A tryptophan on a loop is the most distinctive residue at this site on JD82_04805, a UPF0102 protein from Actinomycetota. The site also includes a loop arginine, hydrophobic residues on strands, and further aromatic side chains on a helix. A 72-residue helical minibinder was mutated against this surface. All structures and effects on binding described here were computed, and none was tested at the bench.

Target sequence: MSATVGGTSSHRPRSRGRGAHLALGRRGEELAARYLTDRGLVVLSRNWRCREGELDIIATDRTTLVVCEVKTRSGPRFGEPAEAVTEDKQARIRRITSRWLSEFGVGWCPIRFDVLAVDCSPGRAPTVRHIPGAF

Starting binder: MNKDDLIDVLKAIEYQDKGYSAKKAVKIVAKYSKMSKKEIEKEIKKLYKIFKKNPNYRKFVKSLKKILKQLQ

The predicted pose of the binder on its target:
């Protein structure tokens, strides 16, 4: 009787940063979610996906549905602002939010779009900067 | 607080909307909640203060209960 062991795929990473980017993004989202809950918000959904993309965090402060885009960095900040979200990304986030509301049958709902800029630089404690109503 | 805590607070508000006293509503919910009676009362007071300023937020709170039920 022979057992078959599935072979490992040694697909070379396209860039040495791809796997690190996914882990960094996941860590940043975890830090952002904790930041929000520590400040009294309730996280309703994380990584909610539809055909047009993904919403990182959907939370509420009990008066408003707060849709949070998480921007995570692990390096110098002198390039571009961590909180920047392009107009195209903003429009996509608004469309995905509409799909989320439709999926849950939500009626009247005040909505705010926030950015959480997370800095996970090595050798330092992570930081979270919360920009309410960023767009 | 987490989603389960918020659900418990919203249940207490629902009991009061049905005519239960605040004390009785909190007592009922606290029996099965990880939140204490005092914690539930504190959260309810926050919400009623919000409703007093703008009654439309009652509509949003009802939507939150619906969302949370569907997420379970």
């Amino acid at each position: 009787m022979s057992a078959t062991v599935g072979g490992t795929s040694s697909h070379r990473p396209r860039s040495r940063g791809r796997g690190a980017h996914l882990a960094l993004g996941r860590r940043g989202e975890e830090l952002a979610a904790r930041y929000l809950t520590d400040r009294g918000l309730v996280v309703l959904s994380r990584n909610w996906r539809c055909r047009e993309g993904e919403l990182d965090i959907i939370a509420t402060d009990r008066t408003t549905l707060v849709v949070c885009e998480v921007k995570t960095r692990s390096g110098p900040r002198f390039g571009e602002p961590a909180e920047a979200v392009t107009e195209d990304k903003q429009a996509r986030i608004r469309r995905i939010t509409s799909r989320w509301l439709s999926e849950f049958g939500v009626g009247w709902c005040p909505i705010r779009f926030d950015v959480l800029a997370v800095d996970c630089s090595p050798g330092r404690a992570p930081t979270v900067r919360h920009i309410p109503g960023a767009f | 607080m987490n989603k389960d805590d918020l659900i418990d607070v919203l249940k207490a508000i629902e009991y009061q909307d049905k005519g239960y006293s605040a004390k009785k509503a909190v007592k009922i919910v606290a029996k099965y909640s990880k939140m204490s009676k005092k914690e539930i009362e504190k959260e309810i007071k926050k919400l009623y203060k919000i409703f007093k300023k703008n009654p439309n937020y009652r509509k949003f709170v009802k939507s939150l209960k619906k969302i949370l039920k569907q997420l379970q």

In the starting model, the binder's Met1, Lys3 and Leu6 lay against the target's Val42 and Leu44. Helix 3 of the binder met the target's Arg62 and Thr63, while helix 4 ran from the target's Trp108 across to Trp100, Phe104 and Leu44. Each mutant was made from the best design so far and compared with it.

## Mutant 1: L64E

L64E was predicted to weaken binding greatly. Leu64, on binder helix 4, had packed against the target's Thr60, and with glutamate in its place the model found no reliable binding arrangement. A carboxylate is costly to shield from water without a charged partner, which may explain the result. Leucine was retained.

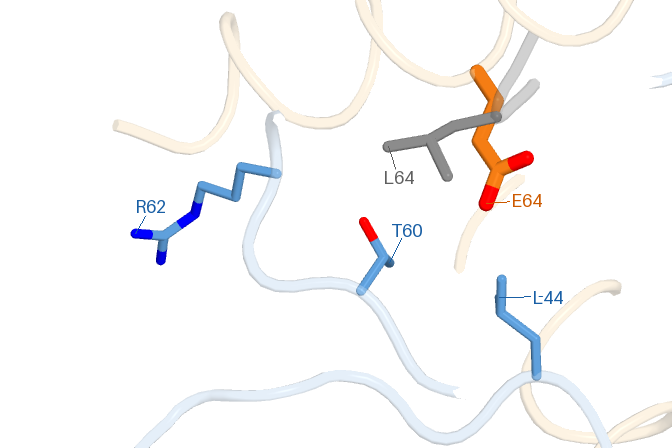
L64E beside the target's Leu44, Thr60 and Arg62, with the old side chain in gray, the new one in orange and target residues in blue. Only one of the repeated predictions is pictured each time, with dashes for its possible hydrogen bonds; some don't hold up in repeat predictions, and the text doesn't count them.

## Mutant 2: K3E + L68F

The predicted effect of K3E + L68F was negative. Lys3, on binder helix 1, had rested on the target's Leu44, whereas glutamate only grazed Val42 and Val43. On helix 4, the larger Phe68 kept leucine's contact with the target's Leu44 and also reached Val42. Packing shifted elsewhere too, with the binder's Ile67 leaving the target's Val106 and its Phe60 trading Trp108 for Val106. The mutations could not be judged separately, and both were dropped.

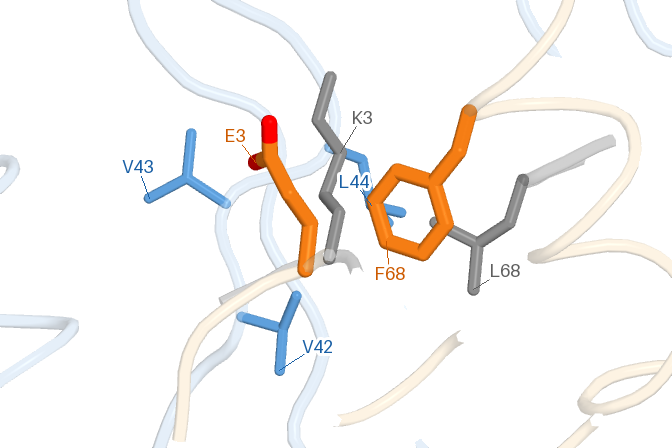
K3E + L68F with the target's Val42, Val43 and Leu44.

## Mutant 3: S63N

S63N made the design more likely to bind, by the model. Ser63, on binder helix 4, had only brushed the target's Val106 and Gly107. Asparagine packed against Val106 and formed a hydrogen bond to the backbone of Trp108. Loops often leave backbone groups free to pair, and the longer amide side chain probably reached one that serine could not. This mutant became the best design so far.

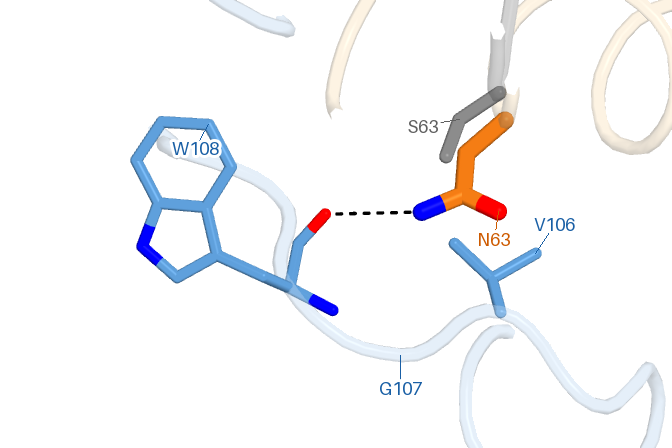
S63N beside the target's Val106, Gly107 and Trp108.

## Mutant 4: K3D + L6Q

K3D + L6Q gave a much poorer predicted binder. In the best design so far, Lys3 both packed on the target's Leu44 and hydrogen-bonded to its backbone, while the binder's Leu6 covered Val42. The mutant could not be placed on the target with confidence. Both mutations removed nonpolar surface from helix 1, so either could have been responsible, and neither was kept.

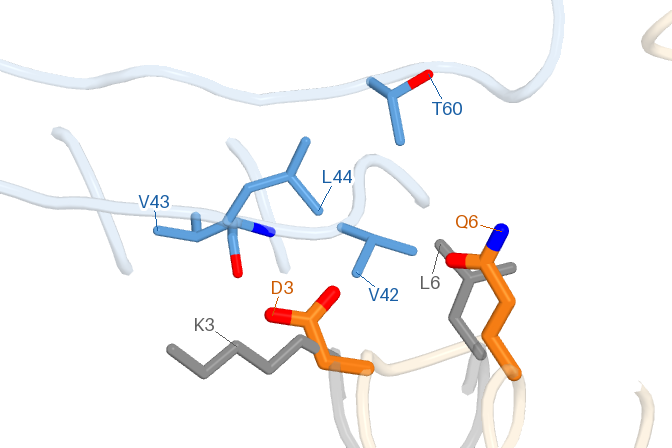
K3D + L6Q laid onto the earlier design's pose, with the target's Val42, Val43, Leu44 and Thr60.

## Mutant 5: K3Q

K3Q was predicted to weaken binding. Glutamine hydrogen-bonded to the backbone of the target's Val43 and Leu44 but lacked lysine's packing against Leu44. The binder's Leu71 also lost contact with the target's Ser45, and a potentially repulsive approach of the binder's Lys46 to the target's Arg62 disappeared. Backbone hydrogen bonding apparently could not make up for lysine's long hydrocarbon stem, and lysine stayed.

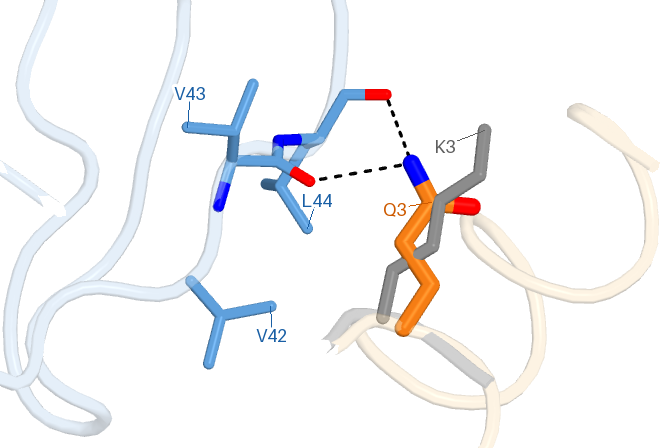
K3Q next to the target's Val42, Val43 and Leu44.

## Mutant 6: V61D

The predicted effect of V61D was strongly negative. Val61, on binder helix 4, had made only glancing contact with the target's Arg62. Although aspartate can pair with arginine, no dependable complex emerged. The lost contact seems too slight to explain this, and the charge may instead have disturbed the binder's own packing. The mutation was discarded.

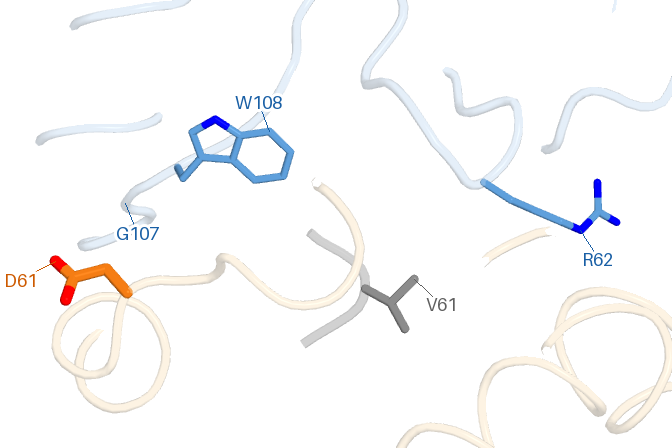
V61D superimposed on the earlier pose, with the target's Arg62, Gly107 and Trp108.

## Mutant 7: K3F + Q70Y

With K3F + Q70Y, the design was far less likely to bind, by the model. The binder's Lys3 had engaged the target's Leu44, and Gln70, near the end of helix 4, had lain against the target's Phe104. With rings at both positions, the binder's placement became uncertain. Aromatic side chains can suit such hydrophobic partners, but one or both may have had the wrong shape here. Neither was carried forward.

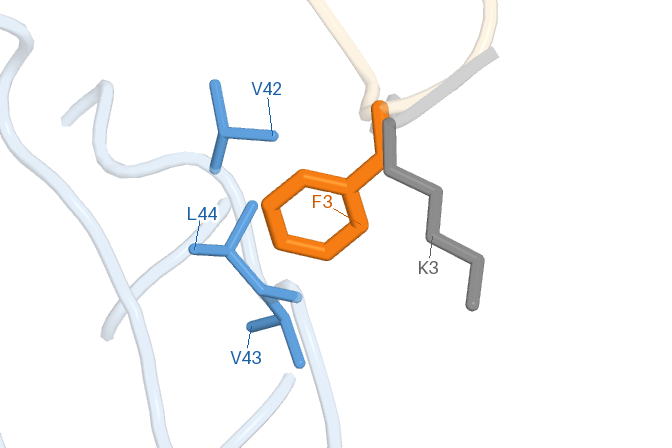
K3F on the earlier design's pose, near the target's Val42, Val43 and Leu44.

## Mutant 8: N2K

N2K yielded a poorer predicted binder. Position 2, in the binder's opening loop, only skimmed the target's Val42 as either asparagine or lysine. Farther away, the binder's Tyr57 and Phe60 lost their packing on the target's Trp108. Nothing at the mutated position clearly explained the decline, and asparagine was retained.

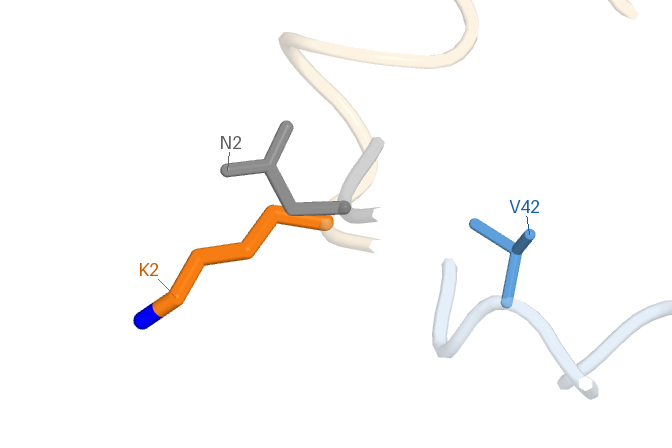
N2K near the target's Val42.

## Mutant 9: K59Y

K59Y was predicted to weaken binding sharply. Lys59, on binder helix 4, had packed against the target's Trp108, and tyrosine did so too, but the binder's Asn56, Tyr57 and Phe60 all lost touch with that residue. A rigid ring may have accommodated the indole less well than a flexible lysine, though the contacts alone did not establish the cause. Lysine remained.

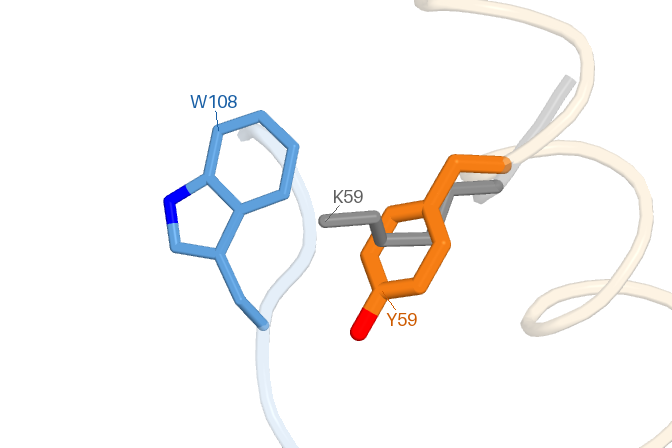
K59Y with the target's Trp108.

## Mutant 10: L6W

L6W had a large negative effect on predicted binding. Leu6, on binder helix 1, had sat against the target's Val42, and the tryptophan mutant had no trustworthy docking position. Since both side chains are hydrophobic, the bulk of the indole was the likely difficulty. The mutation was rejected.

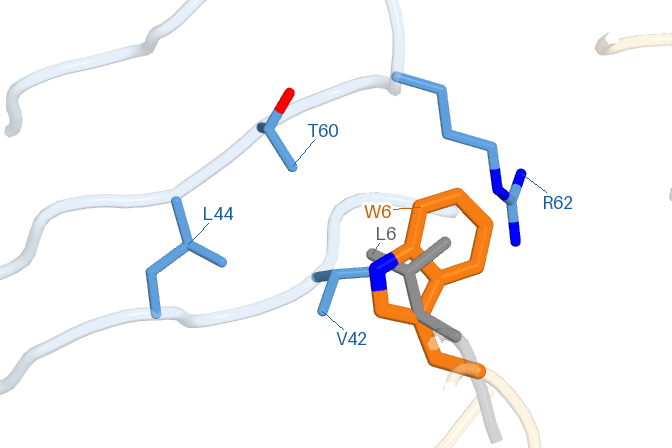
L6W among the target's Val42, Leu44, Thr60 and Arg62.

## Mutant 11: R58H

R58H was predicted to strengthen binding. Neither arginine nor histidine at this position on binder helix 4 made lasting contact with the target. Farther along the helix, however, Lys66 gained packing on the target's Val106, and Gln70 gained a hydrogen bond to the backbone of the target's Phe104. A small repositioning of the helix may account for the benefit.

The binder's Asn56, Tyr57 and Phe60 lost contact with the target's Trp108, just as in K59Y, so that loss alone was unlikely to explain the earlier decline. R58H joined S63N in the best design so far.

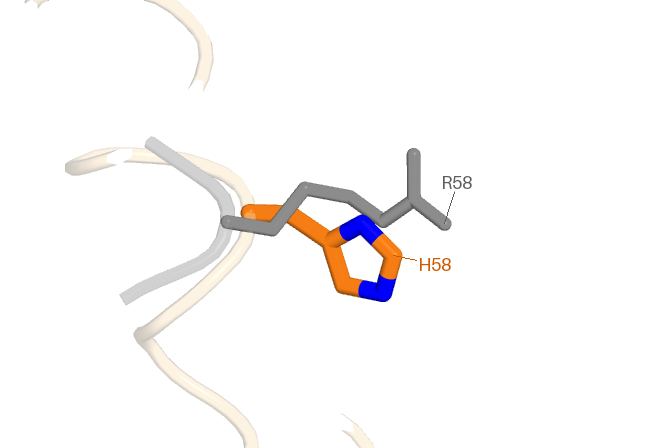
R58H, with no target residue close enough to be drawn.

## Mutant 12: L64K + L68F

L64K + L68F made a far poorer predicted binder. By this stage, the binder's Leu64 only lightly touched the target's Leu44 and Thr60, and its Leu68 just reached Leu44. The double mutant's position on the target was unresolved. A charge at position 64 may again have been unfavorable, but Phe68 could also have contributed. Both leucines were kept.

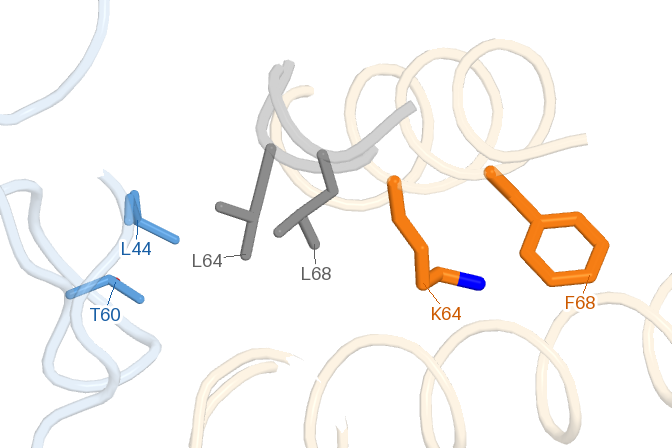
L64K + L68F laid onto the earlier pose, beside the target's Leu44 and Thr60.

## Mutant 13: E43N

By the model, E43N left the design much less likely to bind. Glu43, on binder helix 3, had formed a salt bridge with the target's Arg62, and without it no convincing complex was found. Asparagine is shorter and neutral, which suggested that the charge or reach of glutamate helped to anchor this helix. Glutamate was retained.

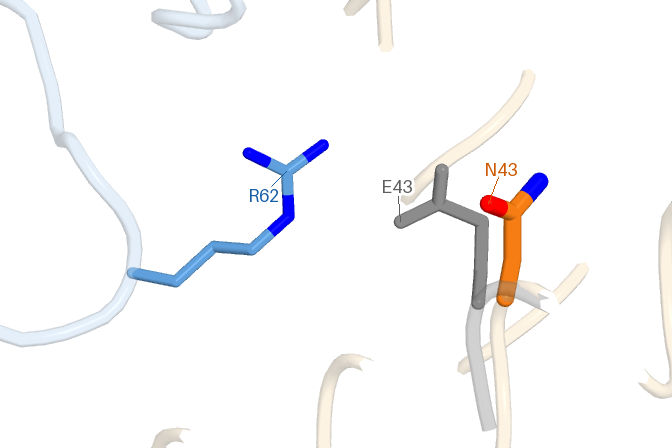
E43N placed on the earlier design's pose, near the target's Arg62.

## Mutant 14: I50E + Y57D

The predicted effect of I50E + Y57D was heavily negative. Ile50, on binder helix 3, had packed on the target's Thr63. Tyr57, on helix 4, had lain against the target's Arg62 and Thr63 and hydrogen-bonded to the Arg62 backbone. The model could not settle on a pose for the mutant. Extra negative charge near the arginine apparently did not replace this close fit, although the share of each mutation was unknown. Both were dropped.

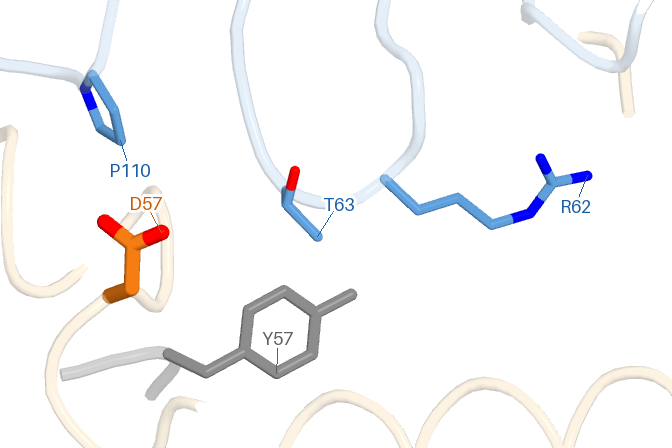
Y57D overlaid on the earlier pose, with the target's Arg62, Thr63 and Pro110.

## Mutant 15: L64F

L64F was predicted to weaken binding substantially. Phenylalanine might have extended the light contact of the binder's Leu64 with the target's Leu44 and Thr60, but the modelled complex became unreliable. Together with L64E, this suggested that the position needed leucine's size and shape as well as its nonpolar character. Leucine stayed.

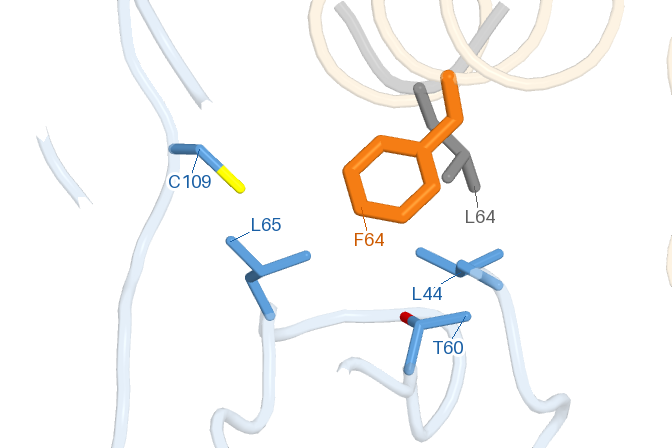
L64F near the target's Leu44, Thr60, Leu65 and Cys109.

## Mutant 16: K3Y + L64V

K3Y + L64V was far less likely to bind, by the model. The binder's Lys3 had packed on the target's Leu44, with its Leu64 grazing Leu44 and Thr60, and the mutant had no well-defined place on that surface. Tyrosine is bulkier than lysine, while valine is shorter than leucine and less favorable in a helix. Either could have spoiled the fit, and neither was adopted.

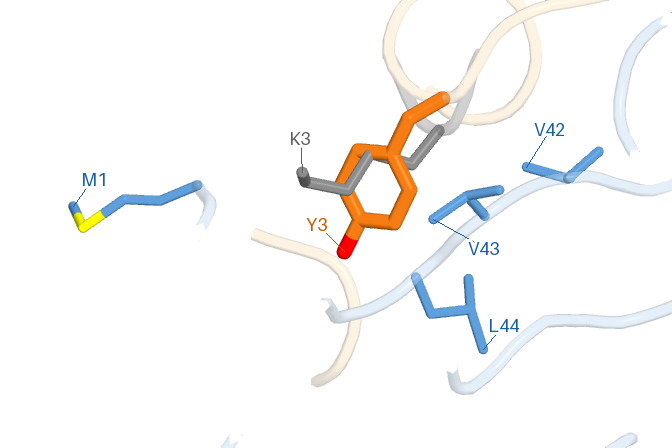
K3Y on the earlier design's pose, with the target's Met1, Val42, Val43 and Leu44.

## Mutant 17: E43R

E43R produced a much poorer predicted binder. It replaced the binder's acidic partner for the target's Arg62 with another positive charge, and no credible pose remained. Repulsion may have contributed, but neutral asparagine had also fared badly, so loss of the salt bridge was the simplest explanation for both. The mutation was discarded.

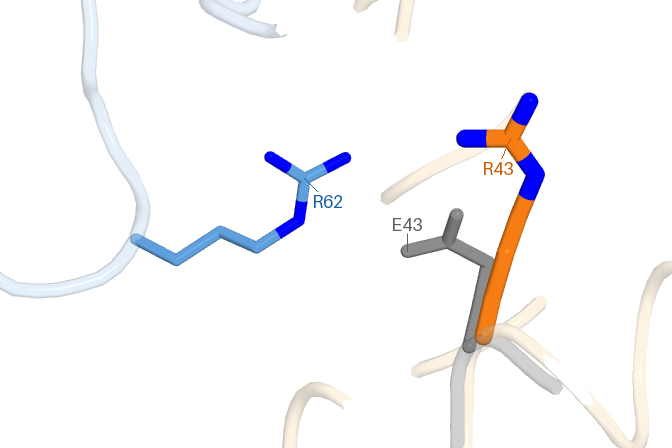
E43R superimposed on the earlier pose, near the target's Arg62.

## Mutant 18: L71A

L71A was predicted to weaken binding severely. Leu71, at the end of binder helix 4, had bridged the target's Leu44 and Phe104, and the alanine mutant could not be docked with any certainty. A methyl group was probably too small to span these hydrophobic side chains. Leucine was retained.

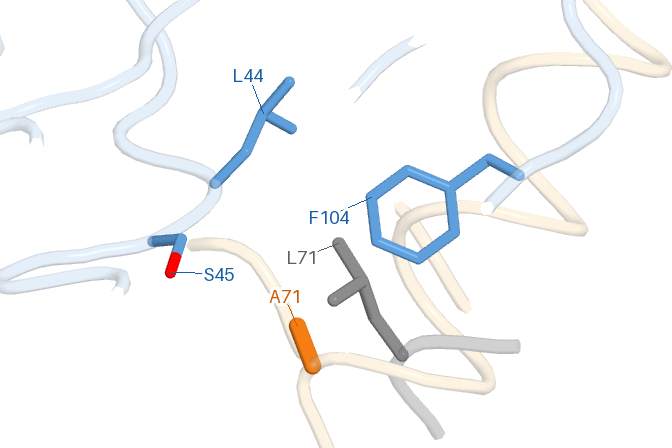
L71A with the target's Leu44, Ser45 and Phe104.

## Mutant 19: I7L + Y32N

The predicted effect of I7L + Y32N was strongly positive. Position 7 on binder helix 1 and position 32 on helix 2 had no persistent contact with the target before or after mutation, so the interface offered no explanation. The pair may have improved the packing of the binder's own helices, but neither mutation was tried alone. Both were carried forward.

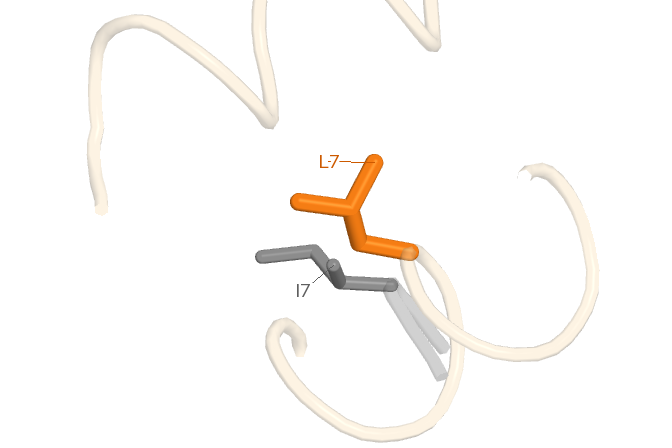
I7L, with no target residue near enough to be shown.

## The resulting design

The best design overall carried I7L + Y32N + R58H + S63N. It was a far better predicted binder than the starting design, and its interface was modelled with confidence.

Final binder: MNKDDLLDVLKAIEYQDKGYSAKKAVKIVAKNSKMSKKEIEKEIKKLYKIFKKNPNYHKFVKNLKKILKQLQ

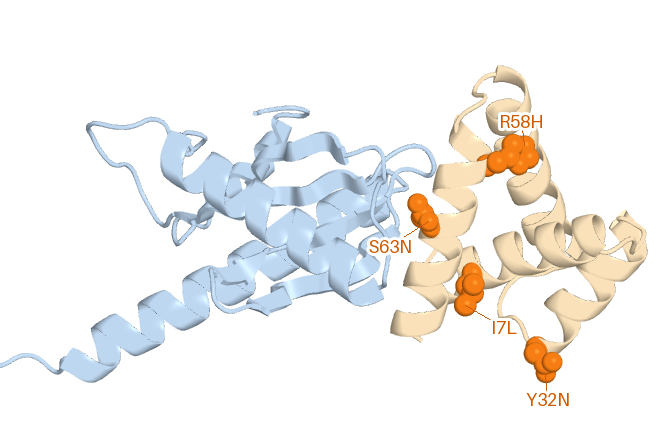
The final complex, with the target in pale blue, the binder in pale orange and side chains that differ from the start as orange spheres.

## What the target wants from a binder

Around the target's Arg62, the predictions favored an acidic partner at binder position 43, supported by packing from Leu47, Ile50, Tyr57 and Phe60 against the loop bearing that arginine. Along the target's Phe104 to Trp108, they favored a flexible lysine at binder position 59 against the indole, and asparagine at 63 to pair with the backbone. The binder's Lys66 and Gln70 made further backbone hydrogen bonds there in the final model.

On the hydrophobic surface formed by the target's Val42, Leu44, Trp100 and Phe104, the predictions favored aliphatic side chains of moderate size. The binder's Leu6, Leu71 and neighboring Leu64 each outperformed the single substitutions tried, with Ile67 and the stem of Lys3 adding to the packing.

The predictions argued against charges at binder positions 61 and 64, large rings at 6, 59 and 64, shortening Leu71, and giving up the salt bridge. They also favored some changes at positions with no steady target contact, so the rest of the binder deserves attention alongside its interface.